# Designing an antibody Fv against an HPr family phosphocarrier protein

The target is an HPr family phosphocarrier protein from Pseudomonadota: MDTLKYLRTTSIVNRRGLHARAAAKLASLASGFKVCITVSANGVSAPANSIMSLMLLAAGPGDVIQFEGKGAEAERVIPLLVALVESGFEEDHEGVNRHGCEYH

The starting Fv, numbered sequentially along each chain: VH: QVQLQQSGDDLVKPGASVKLSCKASGYTFTDYNIDWIKQRPGQGLEWIGRINPYSGKTYYNEIFKGKATLTVDISSSTAYIQLSSLSSEDSAVYFCARRSRPSGSLAYWGQGTSVTVSS VL: DIQMTQSPASLSASVGETVTITCRTSGDYYADLAWYQQKQGKSPQLLVYNAKNLADGVPSRFSGSGSVTQYTLKISSLQPEDFGNYYCQHELLNRLTFGGGTKVEIK

Computed backbone of the complex, before any changes:
């Protein structure tokens, strides 16, 4: 059970999408944990810790994006990555609504 | 605040086409995808597809390819579904829906449009 | 290609009882699973997202839980307004799948 796979699907909410600064924030967050997370969009996959590879996903507003990882660290980290995406990478207050609920 | 207002019910003949609308209000239309769901009388929910209003990208359930065509009109904040070559199996209620924030779940639903294909 | 099996197809219960509805998936991963309530002639309403998070305005008597292949919706202390149909829903990149539904009837 220590290798369970976790998948979560969400959508890009900020006007600029997964551009260089957003990709840098995502990669920085992912790199803070000892886990391999794969990000998929538009038929392409990238490591969550690679800014250049993330930009090649070309994920724009409303595009469907999926996180995948294995193990307990993935279970803990993927929700954090999802929250970053859903906050619009903290760039666009008009395009982002945060949940008021506790998140673990 | 967020509302999805769907077009009125339709009675159509076999072999015809129909175009249903879903007018969005209370948010920036291009920020969220619109999903379409079919429900035949007394039956469960079937996902038809999704459209990204920003890019026009569409995603279809394979069984609806060739049957359903999803489009948007950004200037009117309206999503459309066109159903072609109608048969009795297409008689159903059609819903449009939008995710809450991008939590992966459909929190906002239109009221549904009933399509009846008469023989 | 993920199959979903929702059970039971129907159940009868009295006001005040606790009921449990189950959705099983053929996947080998934790899914972002949602639960919806639909009353006759109305649109579905979101109850639970992310398997266990209550949607805004949903009473605390509803709760979701789940593991890799099995997810449950629990309704504690059933109320008259809780009778209706319930659906689970799973999303895998670019596809949504609904369970077959569960009709909850008054006994």
């Amino acid at each position: 059970m220590d290798t369970l796979k976790y998948l979560r699907t969400t959508s890009i909410v900020n006007r600029r999408g997964l551009h260089a600064r957003a990709a840098a924030k995502l990669a920085s967050l992912a790199s803070g944990f000892k886990v391999c997370i794969t990000v998929s969009a538009n038929g392409v996959s990238a490591p969550a810790n690679s800014i250049m590879s993330l930009m090649l996903l070309a994920a724009g507003p409303g595009d469907v994006i999926q996180f995948e990882g294995k193990g307990a660290e993935a279970e803990r980290v993927i929700p954090l990555l999802v929250a970053l995406v859903e906050s619009g990478f903290e760039e666009d207050h008009e395009g982002v609504n945060r949940h008021g609920c506790e998140y673990h | 605040q967020v509302q999805l207002q769907q077009s009125g019910d339709d009675l159509v003949k076999p072999g015809a086409s129909v175009k249903l609308s879903c007018k969005a209000s209370g948010y920036t239309f291009t920020d969220y995808n619109i999903d379409w769901i079919k429900q035949r009388p007394g039956q469960g929910l079937e996902w038809i597809g999704r459209i990204n209003p920003y890019s026009g990208k569409t995603y279809y359930n394979e069984i609806f390819k060739g049957k359903a065509t999803l489009t948007v009109d950004i200037s009117s904040s309206t999503a459309y579904i066109q159903l072609s070559s109608l048969s009795s199996e297409d008689s159903a209620v059609y819903f449009c829906a939008r995710r809450s924030r991008p939590s992966g779940s459909l929190a906002y639903w239109g009221q549904g449009t009933s399509v009846t294909v008469s023989s | 290609d993920i199959q979903m099996t929702q059970s039971p197809a129907s159940l009868s219960a009295s006001v005040g009882e606790t009921v449990t509805i189950t959705c099983r998936t053929s996947g080998d991963y934790y899914a972002d699973l949602a639960w919806y309530q639909q009353k006759q002639g109305k649109s579905p309403q979101l109850l639970v997202y992310n398997a266990k998070n209550l949607a805004d305005g949903v009473p605390s008597r509803f709760s979701g839980s789940g593991s890799v292949t099995q997810y449950t919706l629990k309704i504690s202390s059933l109320q008259p307004e809780d009778f209706g149909n319930y659906y689970c829903q799973h999303e895998l990149l670019n596809r949504l799948t609904f369970g077959g539904g569960t009709k909850v009837e008054i006994k």

All structures and binding outcomes here are computed predictions, and none has been measured.

## The heavy-chain loops CDR-H3 and CDR-H2

Round 1 tries H:Pro102Lys in CDR-H3, and it ranks far worse than the start. (H: and L: mark the binder's heavy and light chains; target residues have no prefix.) The proline only grazes Thr10 and Glu86. The lysine variant cannot be placed reliably on the target, so contacts cannot explain the drop.

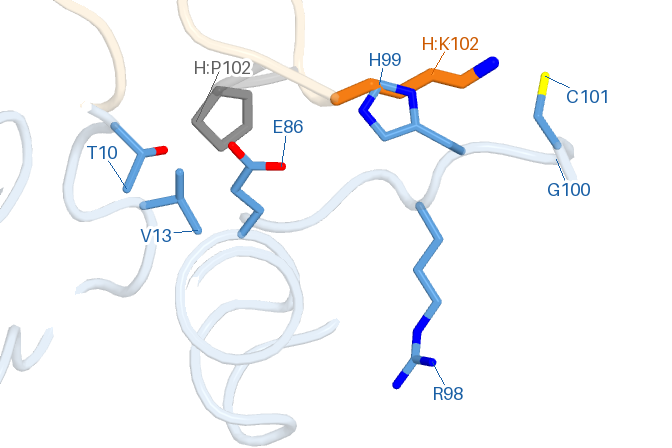
H:Pro102Lys laid onto the earlier pose near Thr10, Val13 and Glu86, with the old side chain gray, the new one orange and target residues blue. Throughout, dashed lines are the polar contacts of just the one model drawn; the discussion ignores those that don't recur across predictions.

Round 2, H:Asn52Gln in CDR-H2, ranks worse. Asparagine lies against Gly62 and hydrogen-bonds to Asp63 and the Pro61 backbone. Glutamine trades those bonds for one to the Gly62 backbone, suggesting that its extra methylene puts the amide out of register.

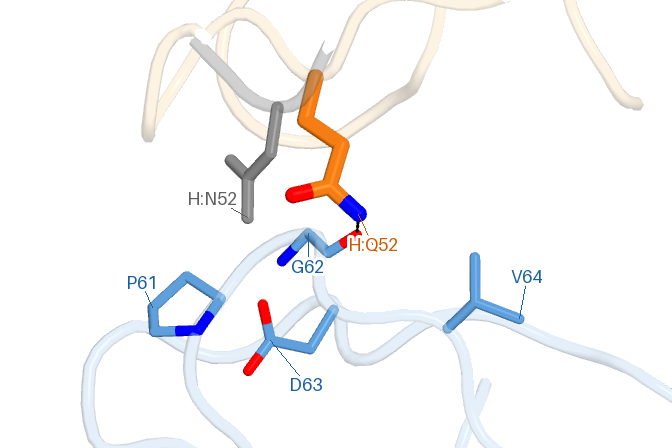
H:Asn52Gln beside target Pro61, Gly62 and Asp63.

In round 3, H:Ser103Gly ranks better and becomes the running best. Serine merely brushes Glu86 on the target's helix, whereas the glycine backbone hydrogen-bonds to Glu86 and Thr10. Nearby, H:Arg101 gains a salt bridge to Glu86, although other contacts go, including the salt bridge from L:Asp32 to Arg8. Glycine's conformational freedom probably lets CDR-H3 settle closer.

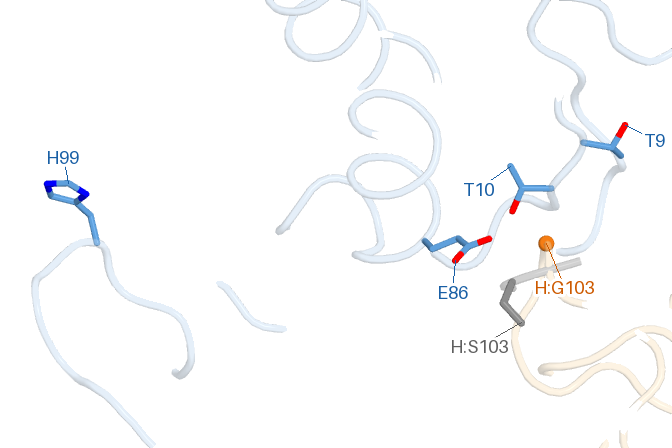
H:Ser103Gly with target Thr9, Thr10 and Glu86.

## CDR-L2 and the CDR-H3 backbone

Round 4 makes L:Ala51Val, which ranks about the same and is not kept. Neither residue holds a lasting contact with the target, so the added hydrophobic bulk seems to have nothing to engage.

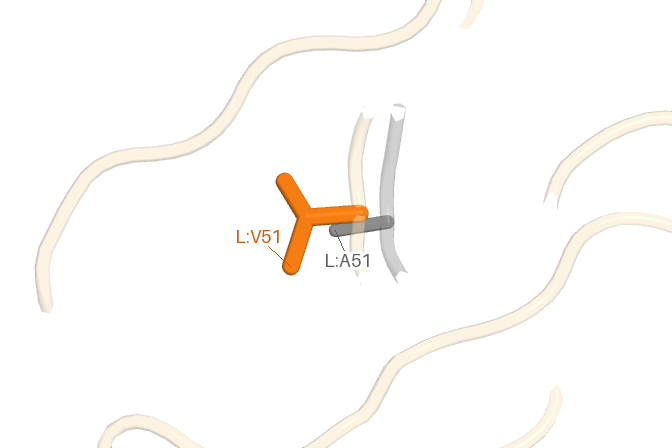
L:Ala51Val, with no target residue near enough to draw.

With H:Gly103Pro, round 5 ranks far worse. No dependable pose emerges for the variant. Proline has no backbone NH and restricts the chain's angles, which plausibly prevents the bonding to Thr10 and Glu86 that glycine allows.

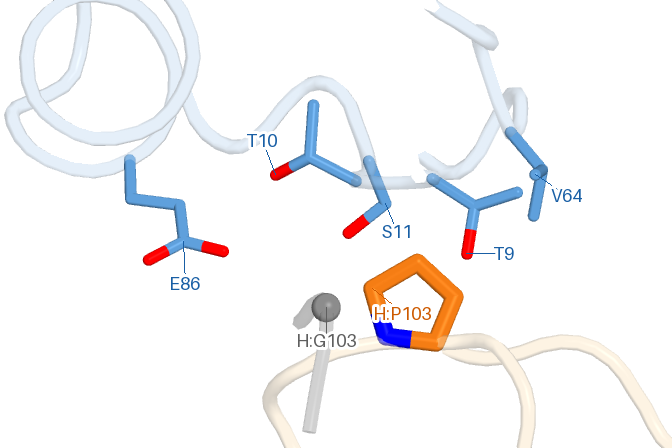
H:Gly103Pro near target Thr10, Ser11 and Glu86.

## The loops facing the target's strands

Round 6 combines H:Asn52Arg, H:Tyr59Phe, H:Pro102Lys and L:Leu93Ile, and the set ranks far worse. The pose shifts. H:Arg52 forms a salt bridge with Asp63, but H:Lys57 loses its own, and the bond to Pro61 disappears. H:Phe59, lacking tyrosine's hydroxyl, gives up a hydrogen bond and packing at Val64. H:Lys102 loses proline's contact with Ser11 and Val13, while L:Ile93 still touches Gln66 but lacks leucine's backbone bonds to Thr9 and Gln66. No single replacement can be blamed.

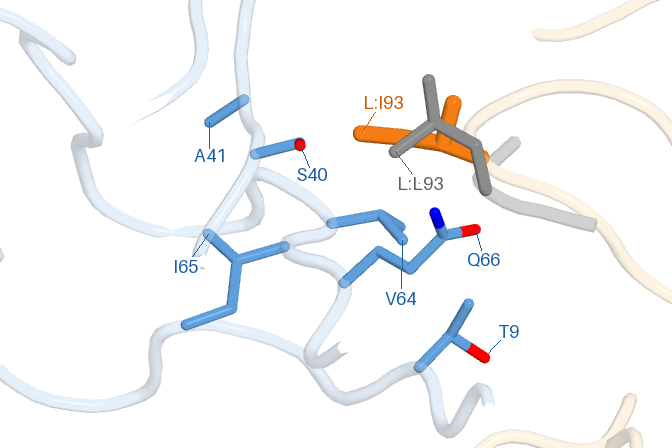
L:Leu93Ile among target Thr9, Ser40, Val64 and Gln66.

L:Tyr30Ser, in round 7, ranks better and is carried forward. Both versions of this CDR-L1 residue pair backbone to backbone with Lys5 and Leu7, rest against Tyr6 and make a backbone hydrogen bond to Arg8. Such main-chain pairing apparently needs no aromatic ring. H:Tyr54 gains contact with Arg15 elsewhere, but the unchanged local contacts do not explain the improvement.

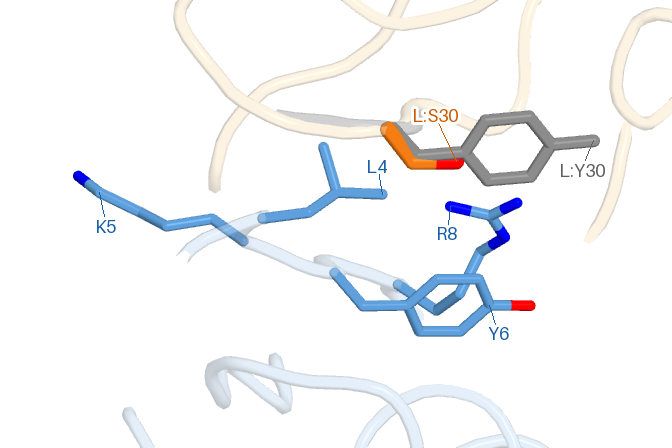
L:Tyr30Ser alongside target Lys5, Tyr6 and Arg8.

## CDR-H3 and CDR-H1

Round 8 applies H:Pro102Lys to the present running best, where it ranks worse. By now the proline makes a backbone hydrogen bond to Ser11 and sits against Val13 and Glu86. Lysine only skims Glu86, forming no salt bridge despite the opposite charge, and the pose moves. The compact ring seems to fit this setting better than a long, flexible chain.

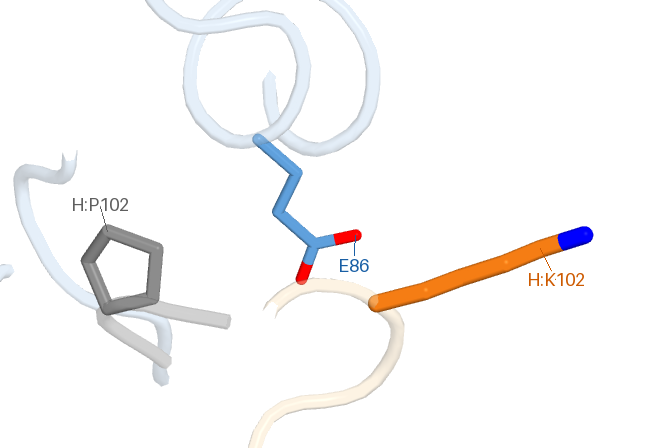
H:Pro102Lys near target Glu86, with the old binder laid onto the new pose.

Round 9 brings together H:Asp31Arg, H:Tyr32Trp, H:Pro102Lys and L:Glu91Ile. The combination ranks better, and all four enter the running best. In CDR-H1, H:Arg31 exchanges aspartate's salt bridge with Arg15 for one with Asp92, while lying against Arg15 despite their like charges. H:Trp32 reaches the hydrophobic Val13, where tyrosine had no stable target contact. In CDR-L3, L:Ile91 meets Thr9 as glutamate did, but without a charge.

H:Lys102 again makes only glancing contact with Glu86. Since it ranks worse alone, the other replacements probably offset or accommodate it, though their contributions cannot be separated.

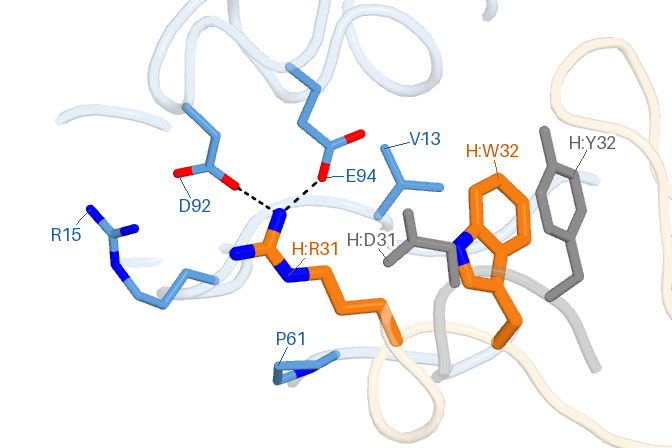
H:Asp31Arg and H:Tyr32Trp with target Val13, Arg15 and Asp92.

In round 10, H:Asn33Ser ranks better and is kept. Serine preserves the hydrogen bond to the Gly62 backbone. Its neighbours gain contacts: H:Arg31 bonds to the backbones of Val13 and Gly62, and H:Trp32 extends onto Ser11. A shorter side chain making the same bond may draw CDR-H1 inward, outweighing the contacts lost by H:Arg99 and L:Asp32.

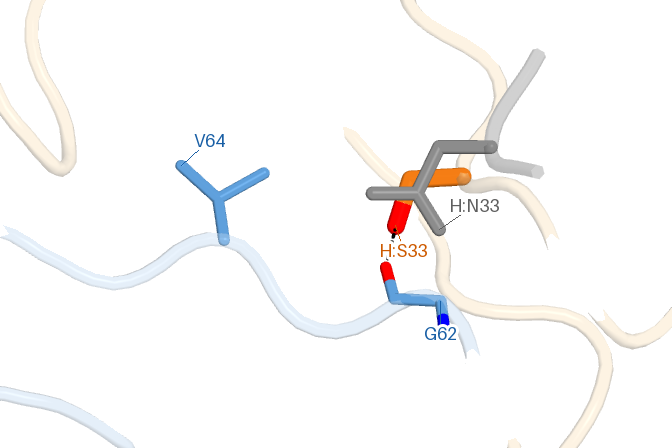
H:Asn33Ser next to target Gly62 and Val64.

## CDR-H2, CDR-L1 and neighbouring loops

Round 11 tests H:Tyr59Trp, which ranks about level with the running best, so tyrosine stays. Tyrosine's hydrogen bond to Asn42 gives way to a faint touch from the indole. Meanwhile H:Arg99 gains bonds to Thr9 and Ser11, perhaps balancing the loss.

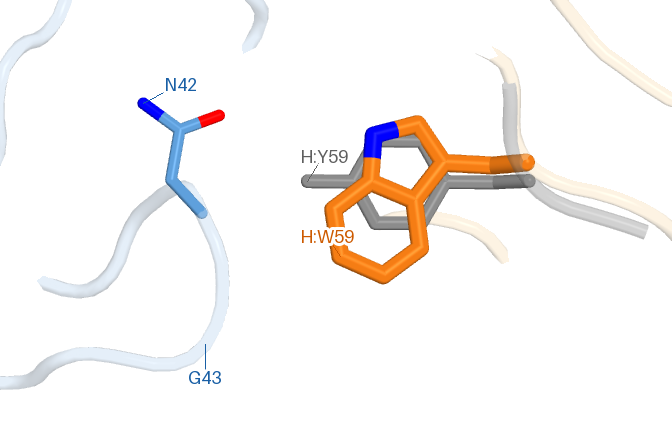
H:Tyr59Trp by target Asn42 and Gly43.

Round 12, L:Ser30Lys, leaves the ranking essentially unchanged and is not adopted. Lysine loses serine's hydrogen bonds to Arg8 but reaches Glu75 for a salt bridge. Backbone pairing with Lys5 and Leu7 persists with tyrosine, serine and lysine alike, so the side chain appears to tune an interaction that the main chain provides.

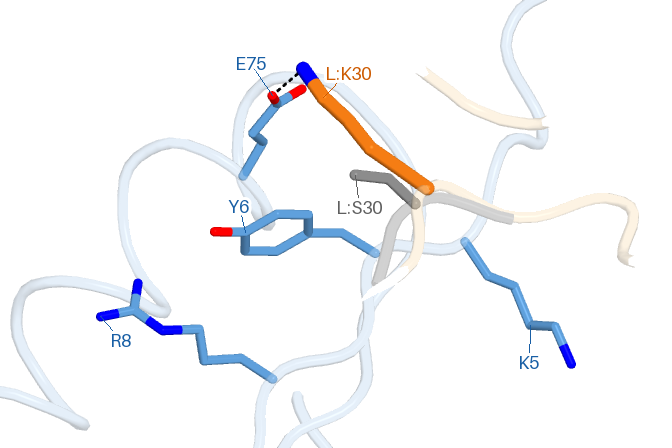
L:Ser30Lys with target Lys5, Tyr6, Arg8 and Glu75.

In round 13, H:Thr30Leu, H:Ser55Thr, H:Gly103Ser and L:Asp32His together rank far worse. H:Thr30, H:Ser55 and L:Asp32 have only marginal contacts, and their replacements add none. The clearest loss is the backbone bond to Glu86 when H:Gly103 reverts to serine. That agrees with round 3, although the other replacements may share the cost.

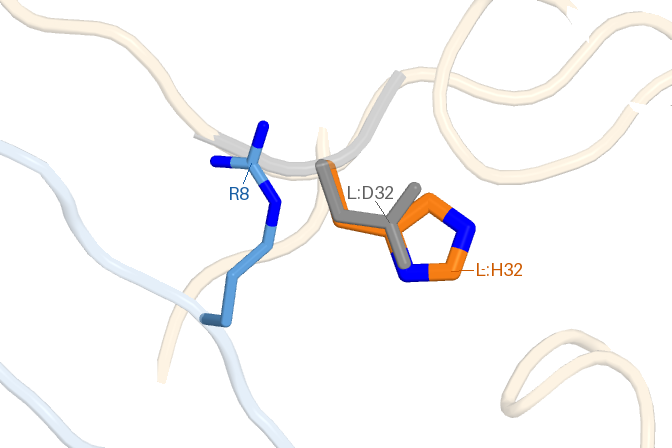
L:Asp32His beside target Arg8.

## The CDR-H3 arginines and the aromatics of CDR-H1 and CDR-L1

H:Arg101Lys, in round 14, ranks about the same, and arginine remains. Its salt bridge to Glu86 has been absent since round 9, and both side chains now only brush that residue. Exchanging one positive group for another evidently disturbs little.

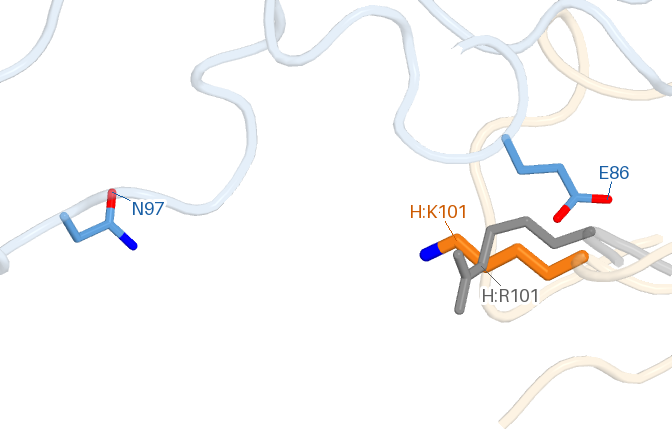
H:Arg101Lys near target Glu86 and Asn97.

Round 15 groups H:Thr30Leu, H:Trp32Leu, L:Tyr29Met and L:Asn50Ala, and the result ranks far worse. H:Leu32 fails to cover Ser11 and Val13 as the broad indole does. L:Ala50 cannot make asparagine's hydrogen bond to Arg8, and L:Ser30 also lets go of Arg8, though L:Asp32 gains a salt bridge there. L:Met29 keeps the packing against Lys5 and Leu7, and H:Leu30 stays peripheral. The losses around Val13 and Arg8 are plausible causes, but neither is isolated.

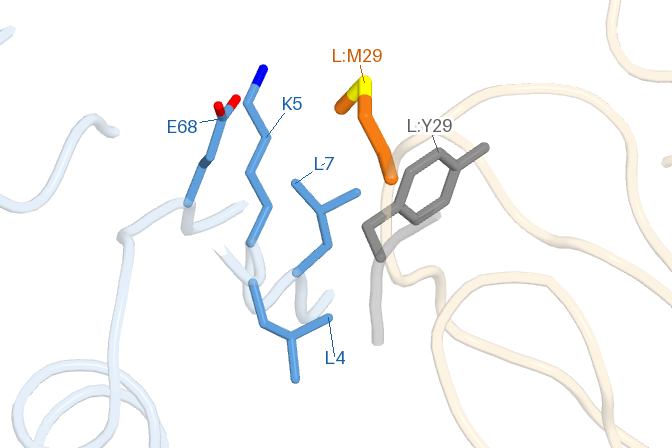
L:Tyr29Met against target Leu4, Lys5 and Leu7.

Round 16 makes H:Arg99Asp, which ranks far worse. Arginine lies against Val64, whereas the short, negative aspartate scarcely reaches Ser11. The effect spreads: H:Trp32 leaves Ser11 and Val13, and H:Gly103 loses its bond to Glu86. The arginine probably helps position both loops, through its length, its charge or both.

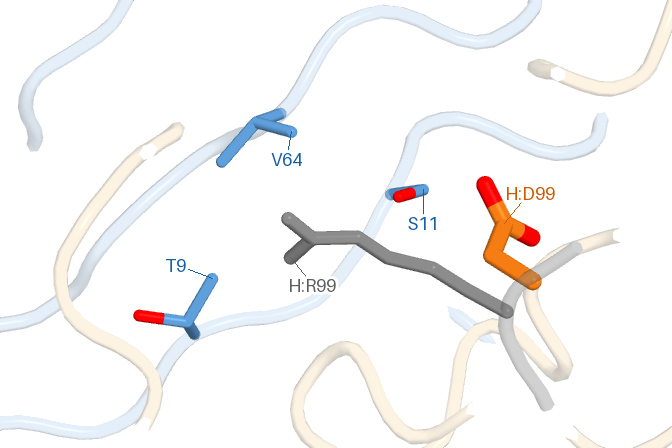
H:Arg99Asp among target Thr9, Ser11 and Val64.

## The whole interface

The overall best is the round 10 design, which ranks far better than the start and has a confidently predicted interface. It carries H:Asp31Arg, H:Tyr32Trp, H:Asn33Ser, H:Pro102Lys, H:Ser103Gly, L:Tyr30Ser and L:Glu91Ile.

Its sequence: VH: QVQLQQSGDDLVKPGASVKLSCKASGYTFTRWSIDWIKQRPGQGLEWIGRINPYSGKTYYNEIFKGKATLTVDISSSTAYIQLSSLSSEDSAVYFCARRSRKGGSLAYWGQGTSVTVSS VL: DIQMTQSPASLSASVGETVTITCRTSGDYSADLAWYQQKQGKSPQLLVYNAKNLADGVPSRFSGSGSVTQYTLKISSLQPEDFGNYYCQHILLNRLTFGGGTKVEIK

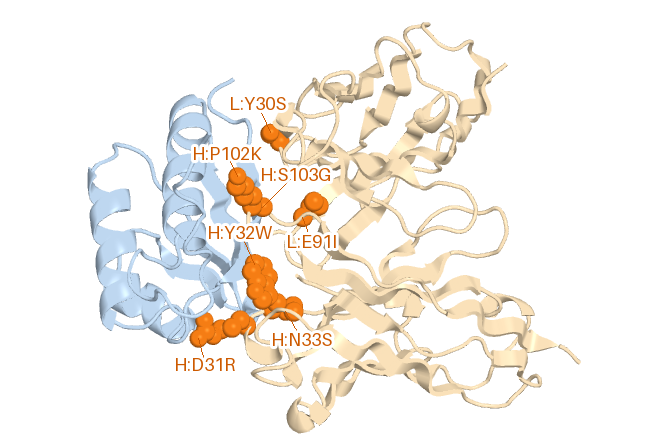
The final complex, with the target pale blue, the binder pale orange and side chains that differ from the start as orange spheres.

The predictions favor small residues where hydrogen bonds involve the main chain: H:Gly103 against Glu86, H:Ser33 against Gly62, and L:Ser30 along the strand from Lys5 to Arg8, where lysine serves about equally well. Single replacements also support keeping the short amide of H:Asn52 at Pro61 to Asp63 and the long, positive H:Arg99 against Val64.

With less direct evidence, they favor a broad aromatic, H:Trp32, over Ser11 and Val13, with H:Arg31 reaching Asp92 and the polar L:Asn50 bonding to Arg8. Hydrophobic side chains add to the modelled interface: L:Tyr29 at Lys5 and Leu7, L:Ile91 at Thr9, and L:Leu93 at Val64 to Gln66.

The predictions disfavor serine or proline in place of H:Gly103, lengthening H:Asn52, and a short acid in place of H:Arg99. H:Lys102 deserves caution too: although the best design carries it, it ranks worse than proline both times it is tried alone.